# Nanobody variants against a Planctomycetales response regulatory domain

The starting nanobody sat against a helical face of its target, a response regulatory domain-containing protein from a Planctomycetales bacterium, using all three CDRs and part of its framework. Every structure and ranking here was predicted from a modelled interface, and none was measured. Numbering runs sequentially along each chain.

Target: MQVVICERDGRWAAALRRHWPETLPPIREVRGLALCSQEDLRRPENVFAVEATLSNAGDLATWLRSLGFGCRSARILVLSTVALRSWEWLWREAGAVHVVYRRRDMSEVVRMLQRQEQEFPTPPTSPLAELMPLLPWPEDASPT

Starting nanobody: EVQLVESGGGLVQAGGSLRLSCVASGITISNLWMAWYRQPPGNERDWVATIAKDPAAYADSVKGRFTVSRDNAKNTLYLQMNSLEPEDTATYYCYDVDRKIWGQGTLVTVSS

A model of the two together, with the target as the first chain:
């Protein structure tokens, strides 16, 4: 499992590190959606947490949606603030699996990551099987 | 084969209005995730608006002034731009989010 945090300044990663058990892999930090797009989003064991800001909220939804067609297997969390709660519906429609509103809720995020780690003790044998819960289309969709 | 063609750009005075059109061919745009972006001269491409199944979402800088709509019979996406400001000067692009297809762009110039 790889855990990637995409944020402006490292405050979310710092909050996660306060609750970070030694059984989880090191957090990888990346700045900006363009650099986040260069990471391996196709692996089902990978978890990405992406910061939403007032300036990126709609572009984030567009980015999330663009990842869902075809090959995306990684789970994507949105790191938000209460001020952006009205955007949750669009991010979830685009494929976000969870939205976090407060850094104090990091214990819940750590528990999710620990459960994810236990579910992938070896590499997944079928990327498509991991995609199906996250995808809106039937299993027989065109591979290209 | 799949193409998006923008039109309706031009020169307009501040406070004026324009309607941009994006005609799609090779696909049916109904219920697709479609977006408008703009690129100001010498700057990065900025998100303007997105339309999916639910209400459209807008960048804060254009909210209340710009409206996205689509005409499924004409297979066309629209951007209605009201109360234009010089800061709205940019090349405007239509974007198919799922297929990652850009149109060629249409230039909007807002003079003071």
């Amino acid at each position: 499992m790889q855990v990637v945090i995409c944020e402006r300044d490292g405050r979310w990663a710092a909050a996660l590190r306060r609750h970070w058990p030694e059984t989880l892999p090191p957090i990888r930090e990346v700045r900006g959606l363009a650099l986040c797009s260069q990471e391996d989003l196709r692996r089902p064991e990978n978890v990405f947490a992406v910061e939403a800001t007032l300036s990126n909220a709609g572009d984030l939804a567009t980015w999330l949606r663009s990842l869902g067609f075809g090959c995306r297997s990684a789970r994507i969390l949105v790191l938000s603030t209460v001020a952006l709660r009205s955007w949750e519906w669009l991010w979830r429609e685009a494929g976000a699996v969870h939205v976090v509103y407060r850094r104090r809720d990091m214990s819940e995020v750590v528990r999710m990551l620990q459960r994810q780690e236990q579910e992938f003790p070896t590499p997944p044998t079928s990327p498509l099987a991991e995609l199906m819960p996250l995808l809106p289309w039937p299993e027989d969709a065109s591979p290209t | 084969e799949v193409q998006l063609v923008e039109s309706g750009g031009g020169l307009v005075q501040a406070g004026g209005s324009l309607r941009l059109s994006c005609v799609a061919s090779g696909i049916t745009i109904s219920n697709l995730w479609m977006a408008w972006y703009r690129q100001p001269p010498g700057n990065e491409r900025d998100w303007v608006a997105t339309i999916a199944k639910d209400p459209a979402a807008y960048a804060d800088s254009v909210k209340g002034r710009f409206t996205v709509s689509r005409d499924n019979a004409k297979n066309t996406l629209y951007l209605q731009m009201n109360s234009l400001e010089p800061e709205d000067t940019a090349t405007y692009y239509c974007y198919d989010v799922d297929r990652k297809i850009w149109g060629q762009g249409t230039l909007v110039t807002v003079s003071s």

The nanobody's W33, in CDR1, lay among target A61, R65, L90, E93 and A94. In CDR2, T50 hydrogen-bonded to target T62 and K53 paired with target E93. In CDR3, V97 covered target T62, R65 and S66, while D98 formed a salt bridge with that arginine. From the framework, Y37 hydrogen-bonded to target D59, and W47 rested against target G58, D59 and W87.

Each variant was made from, and compared with, the template: the best nanobody up to that point.

## K53R

K53R ranked level with the template and was not kept. Arginine made the same salt bridge to target E93 as lysine had, so either positive side chain seemed adequate in this setting.

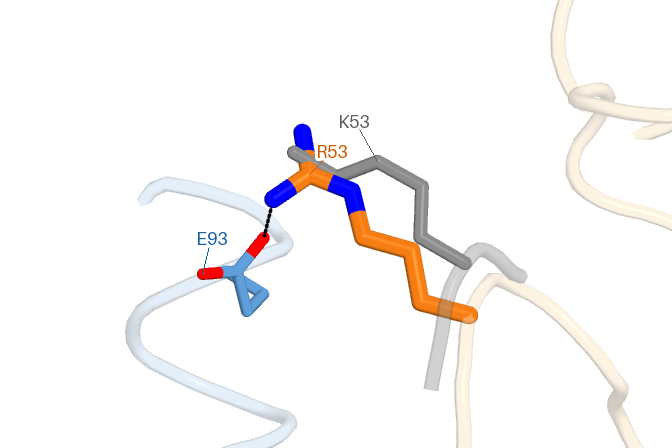
K53R beside target E93, with the old side chain in gray, the new one in orange and target residues in blue. Here and below, any dashes link polar atoms that lie close in one sampled model; only those that persist from model to model count as bonds in the text.

## Y95W

With Y95W, the design ranked lower. The CDR3 tyrosine had leaned on target T62, and the variant could not be placed reliably. The larger indole may have been hard to fit against the helix.

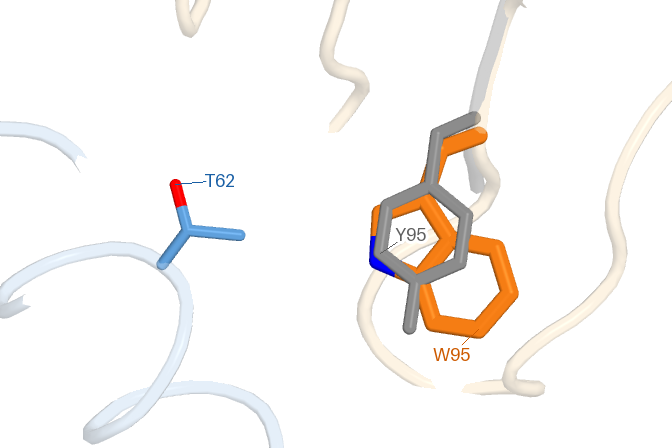
Y95W with target T62.

## Y58M + D98W + K100Q

Y58M + D98W + K100Q ranked far lower. In the template, Y58 had only grazed target W87, D98 had paired with target R65, and K100 had touched target S66. No dependable pose emerged. Losing the salt bridge was a plausible cause, though the three edits could not be separated.

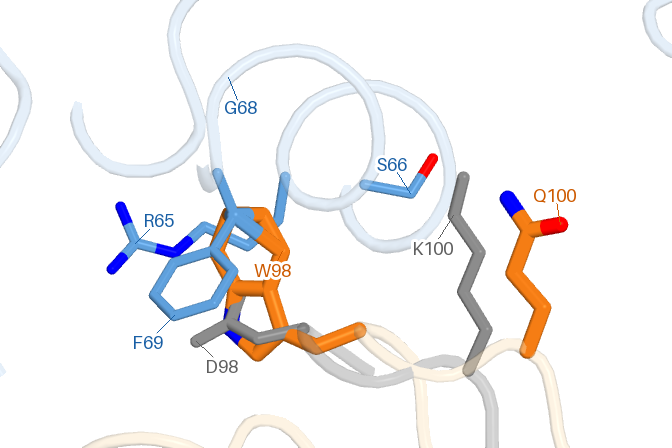
D98W and K100Q with target R65, S66, G68 and F69.

## D98Y

On its own, D98Y also ranked far lower, with no clear placement on the target. Tyrosine is bulky and neutral, so it could not replace the aspartate's charge pairing with target R65. The result suggested that this position needed an acid, a slimmer side chain, or both.

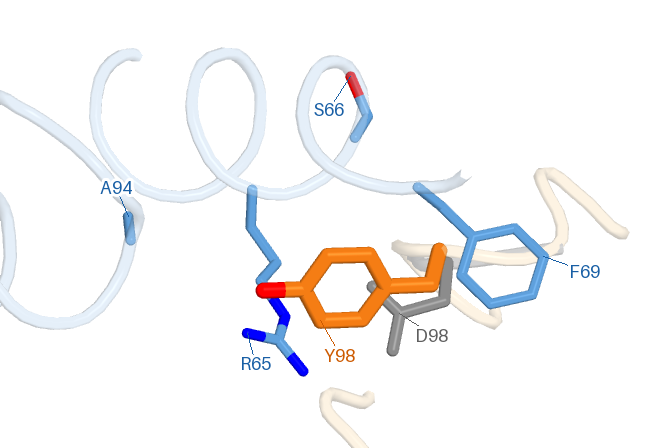
D98Y laid onto the template's pose, near target R65, S66, F69 and A94.

## V97K

V97K ranked far below the template. Valine had fitted against target T62, R65 and S66, whereas the lysine variant's position was uncertain. A long, positive side chain next to target R65 probably brought both crowding and repulsion.

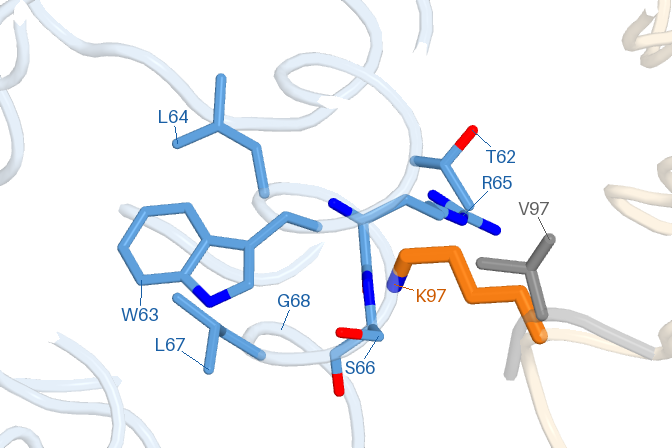
V97K overlaid on the template's pose, along target T62 through G68.

## T50N + P55S + D98N

The T50N + P55S + D98N variant ranked far lower and had no reliable pose. The edits touched a hydrogen bond to target T62, a proline contact with target W89 and the salt bridge to target R65. Asparagine keeps roughly the shape of aspartate without its charge, which fitted a need for an acid at position 98, but either CDR2 edit could have contributed.

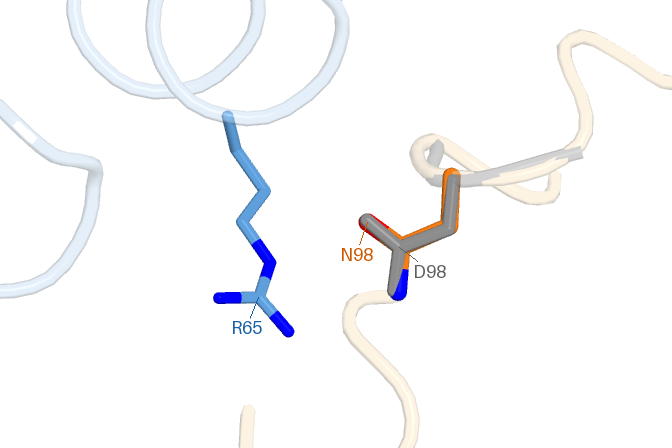
D98N and target R65, with the variant laid onto the template's pose.

## T50D

T50D sent the design far lower in the ranking. Threonine had hydrogen-bonded to target T62, and the variant's contacts could not be established. A carboxylate is costly to shield from water, and it may have found no compensating partner here.

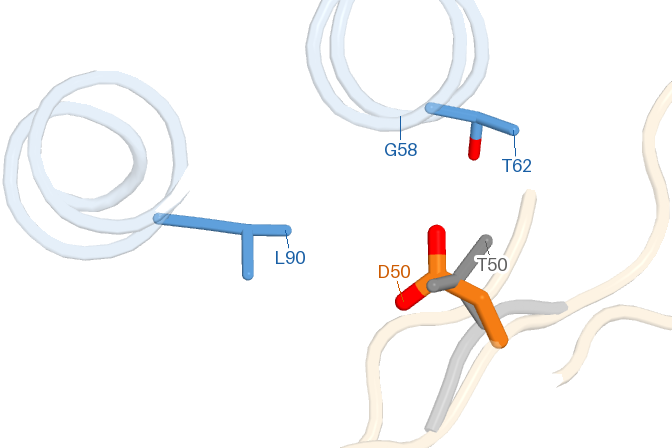
T50D superposed on the template's pose, with target G58, T62 and L90.

## Y58F + Y95F + D98Q

Together, Y58F + Y95F + D98Q ranked far lower, leaving the pose unresolved. The rings that had met target W87 and T62 each lost a hydroxyl, and the partner of target R65 again lost its charge. The lost charge seemed the likeliest explanation, although the hydroxyls were never tested alone.

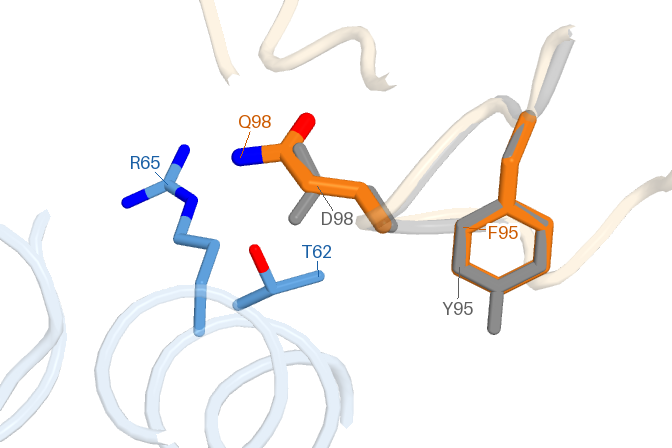
D98Q and Y95F laid onto the template's pose, beside target T62 and R65.

## W33P + V97F + D98N

W33P + V97F + D98N ranked far lower as well. All three original side chains had touched target R65, and W33 had also reached across to target L90, E93 and A94. The variant removed that broad ring, enlarged the valine and neutralized the acid. It gave no trustworthy pose, and no single edit could be blamed.

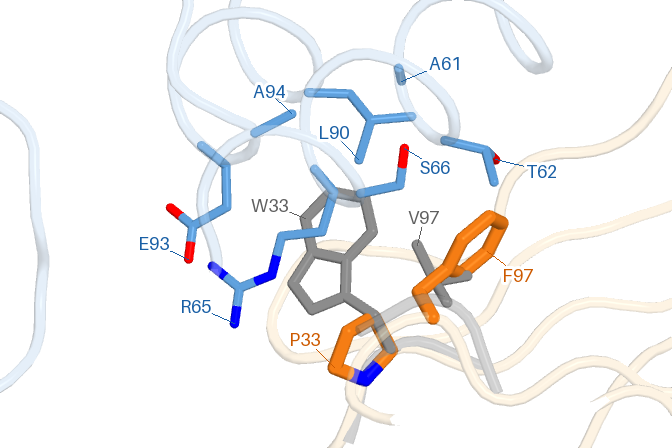
W33P and V97F overlaid on the template's pose, among target A61, T62, R65, S66, L90, E93 and A94.

## D54G

D54G left the ranking essentially unchanged, and the template stayed. The CDR2 aspartate had only brushed target W89, and glycine made no lasting contact. The nanobody also lost the T50 hydrogen bond to target T62 and the K53 salt bridge to target E93, which suggested that neither was essential.

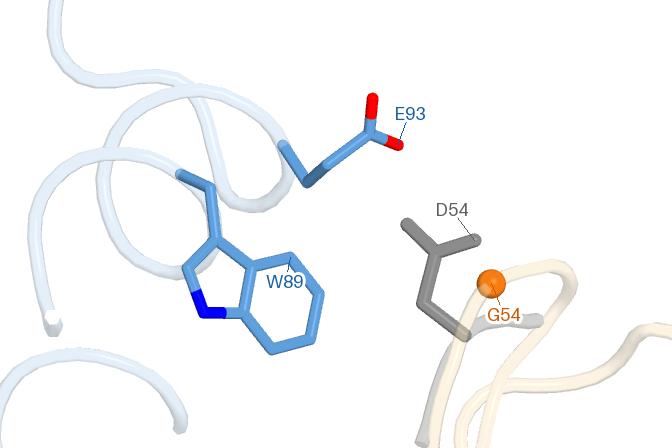
D54G near target W89 and E93.

## A52V

A52V ranked higher and became the template. Neither side chain at this CDR2 position touched the target consistently, but contacts shifted elsewhere. Nanobody Y37 gained a hydrogen bond to target T62 as T50 lost its own, W47 left target D59, and A57 left target W87. The larger valine may have adjusted how the nanobody was seated, though the contacts did not directly explain the gain.

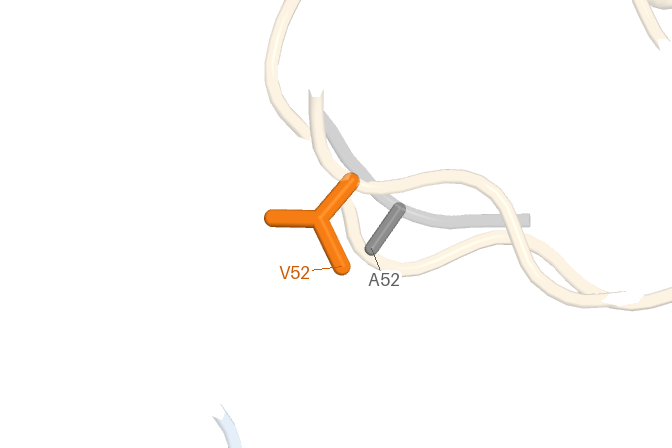
A52V, with no target residue close enough to be drawn.

## K53R on the A52V template

This time K53R ranked higher, and it was carried forward. Both residues formed a salt bridge with target E93, so the contact itself offered no explanation. Since the same edit had been neutral beside A52, its effect apparently depended on the neighbouring residue.

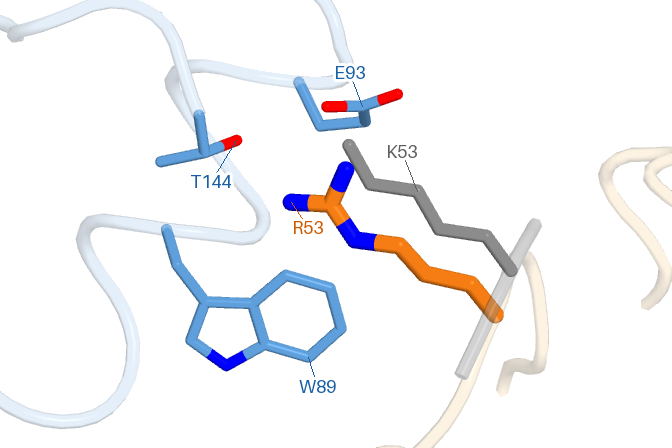
K53R with target W89, E93 and T144.

## W33Q

W33Q ranked far lower than the new template and could not be positioned with confidence. Tryptophan had spanned target A61, R65, L90, E93 and A94. A flexible, polar glutamine was probably a poor cover for the alanines and leucine in that patch.

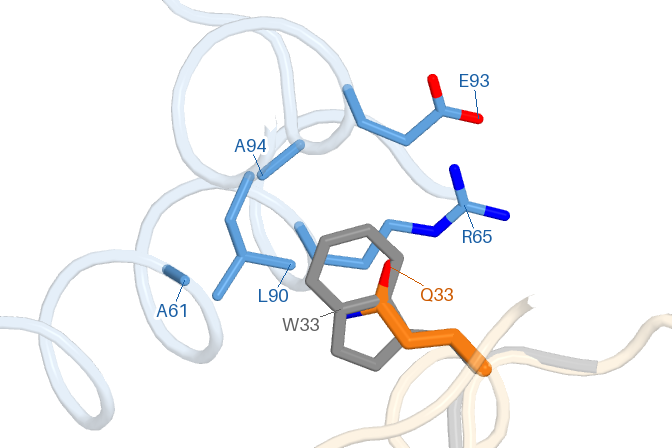
W33Q laid onto the template's pose, facing target A61, R65, L90, E93 and A94.

## W33Y

W33Y, too, ranked far lower, with no secure pose. An aromatic ring alone was therefore not enough to replace tryptophan. Tyrosine's hydroxyl may have been unwelcome near target A61, L90 and A94, or its smaller ring may have fitted poorly in this template.

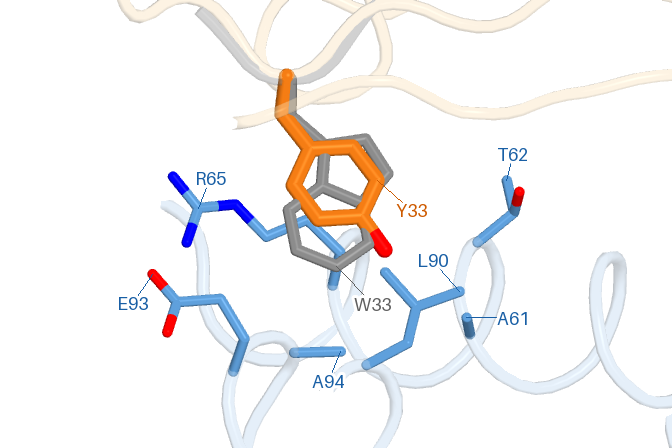
W33Y superposed on the template's pose, with target A61, T62, R65, L90, E93 and A94.

## V97E

The V97E variant ranked far lower. In this template valine touched target T62 and R65, and no convincing arrangement was found for glutamate. Opposite charges had now both fared badly here, pointing to a need for compact, nonpolar contact despite the nearby arginine.

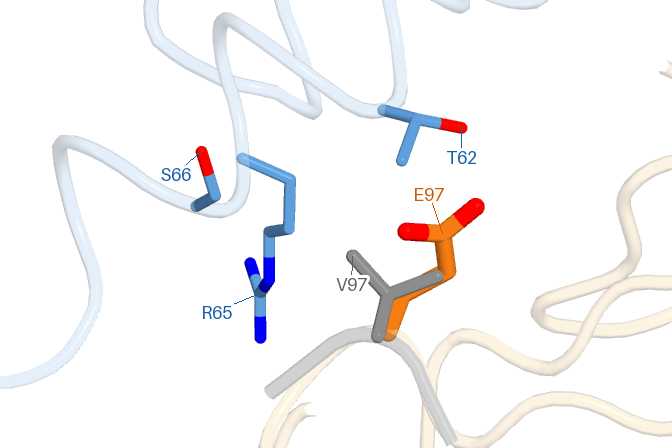
V97E overlaid on the template's pose, against target T62, R65 and S66.

## V97H

V97H likewise ranked far lower, and its contacts remained uncertain. Histidine's polar ring probably could not reproduce valine's close fit against target T62 and R65. Like every other replacement tried here, it was larger than valine.

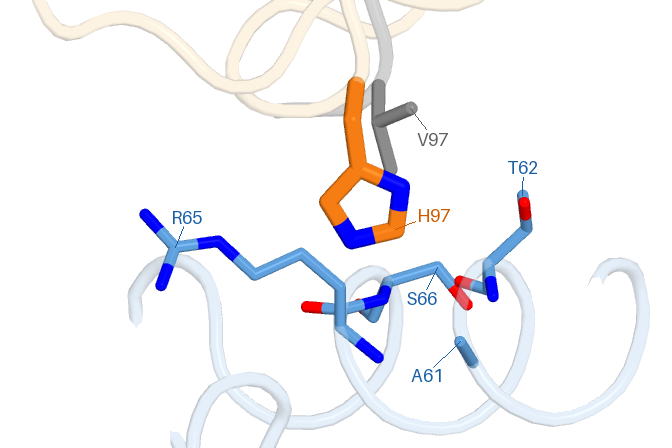
V97H laid onto the template's pose, near target A61, T62, R65 and S66.

## W33F + R53K + D98E

W33F + R53K + D98E ranked higher, and all three edits were kept. F33 retained tryptophan's contacts with target A61, R65, L90 and A94 but not E93. The restored K53 made no steady contact, so the salt bridge to target E93 disappeared. E98 preserved the salt bridge to target R65 and also lay against that residue, while the aspartate's contact with target F69 was lost. Elsewhere, nanobody V52 now met target E93, and P55 regained target W89.

Phenylalanine may have suited the nonpolar patch because it lacks tyrosine's hydroxyl, and glutamate offered the same charge with a longer reach. No edit was isolated, however, so the gain belonged to the combination.

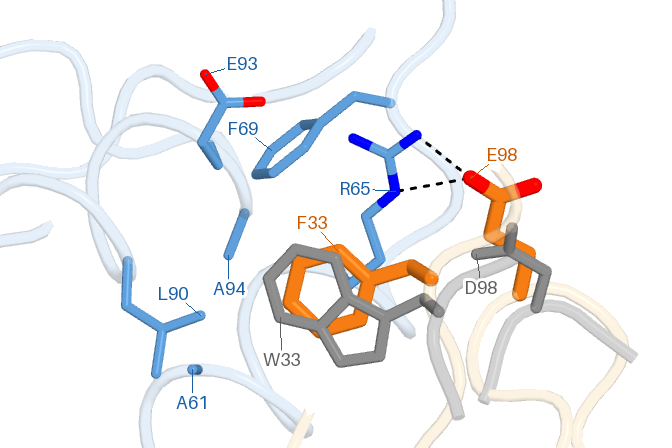
W33F and D98E with target A61, R65, F69, L90, E93 and A94.

## The final design: W33F + A52V + D98E

That last variant was the best overall and ranked far higher than the start, although its predicted interface was only moderately confident.

Final nanobody: EVQLVESGGGLVQAGGSLRLSCVASGITISNLFMAWYRQPPGNERDWVATIVKDPAAYADSVKGRFTVSRDNAKNTLYLQMNSLEPEDTATYYCYDVERKIWGQGTLVTVSS

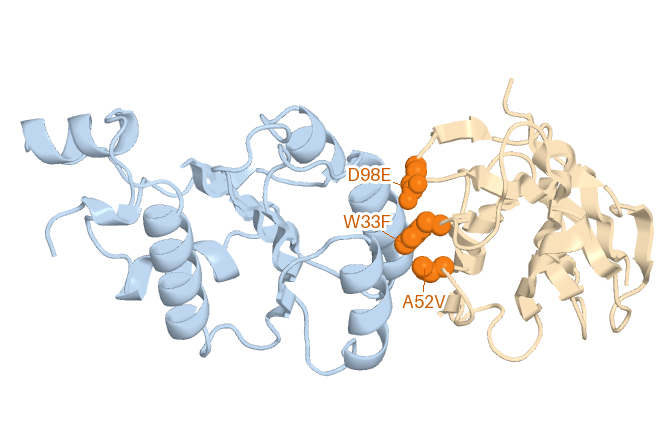
The whole final complex, with the target in pale blue, the nanobody in pale orange and side chains that differ from the start as orange spheres.

## What this target wants from a binder

The predictions favored three nanobody side chains gathered around target R65. Position 33 suited a largely nonpolar aromatic over target A61, L90 and A94: tryptophan, or phenylalanine in the final combination. Position 97 suited a compact valine against target T62, R65 and S66. Position 98 called for an acid, since every variant without one ranked far lower.

Around that core, nanobody Y37 hydrogen-bonded to target D59 and T62, W47 covered target G58 and W87, Y95 met target T62, and CDR2 lay along target W89, L90 and E93. Valine was favored over alanine at position 52, while the salt bridge from position 53 appeared dispensable.

The predictions argued against glutamine or tyrosine at 33, aspartate at 50, tryptophan at 95, larger or charged residues at 97, and neutral ones at 98.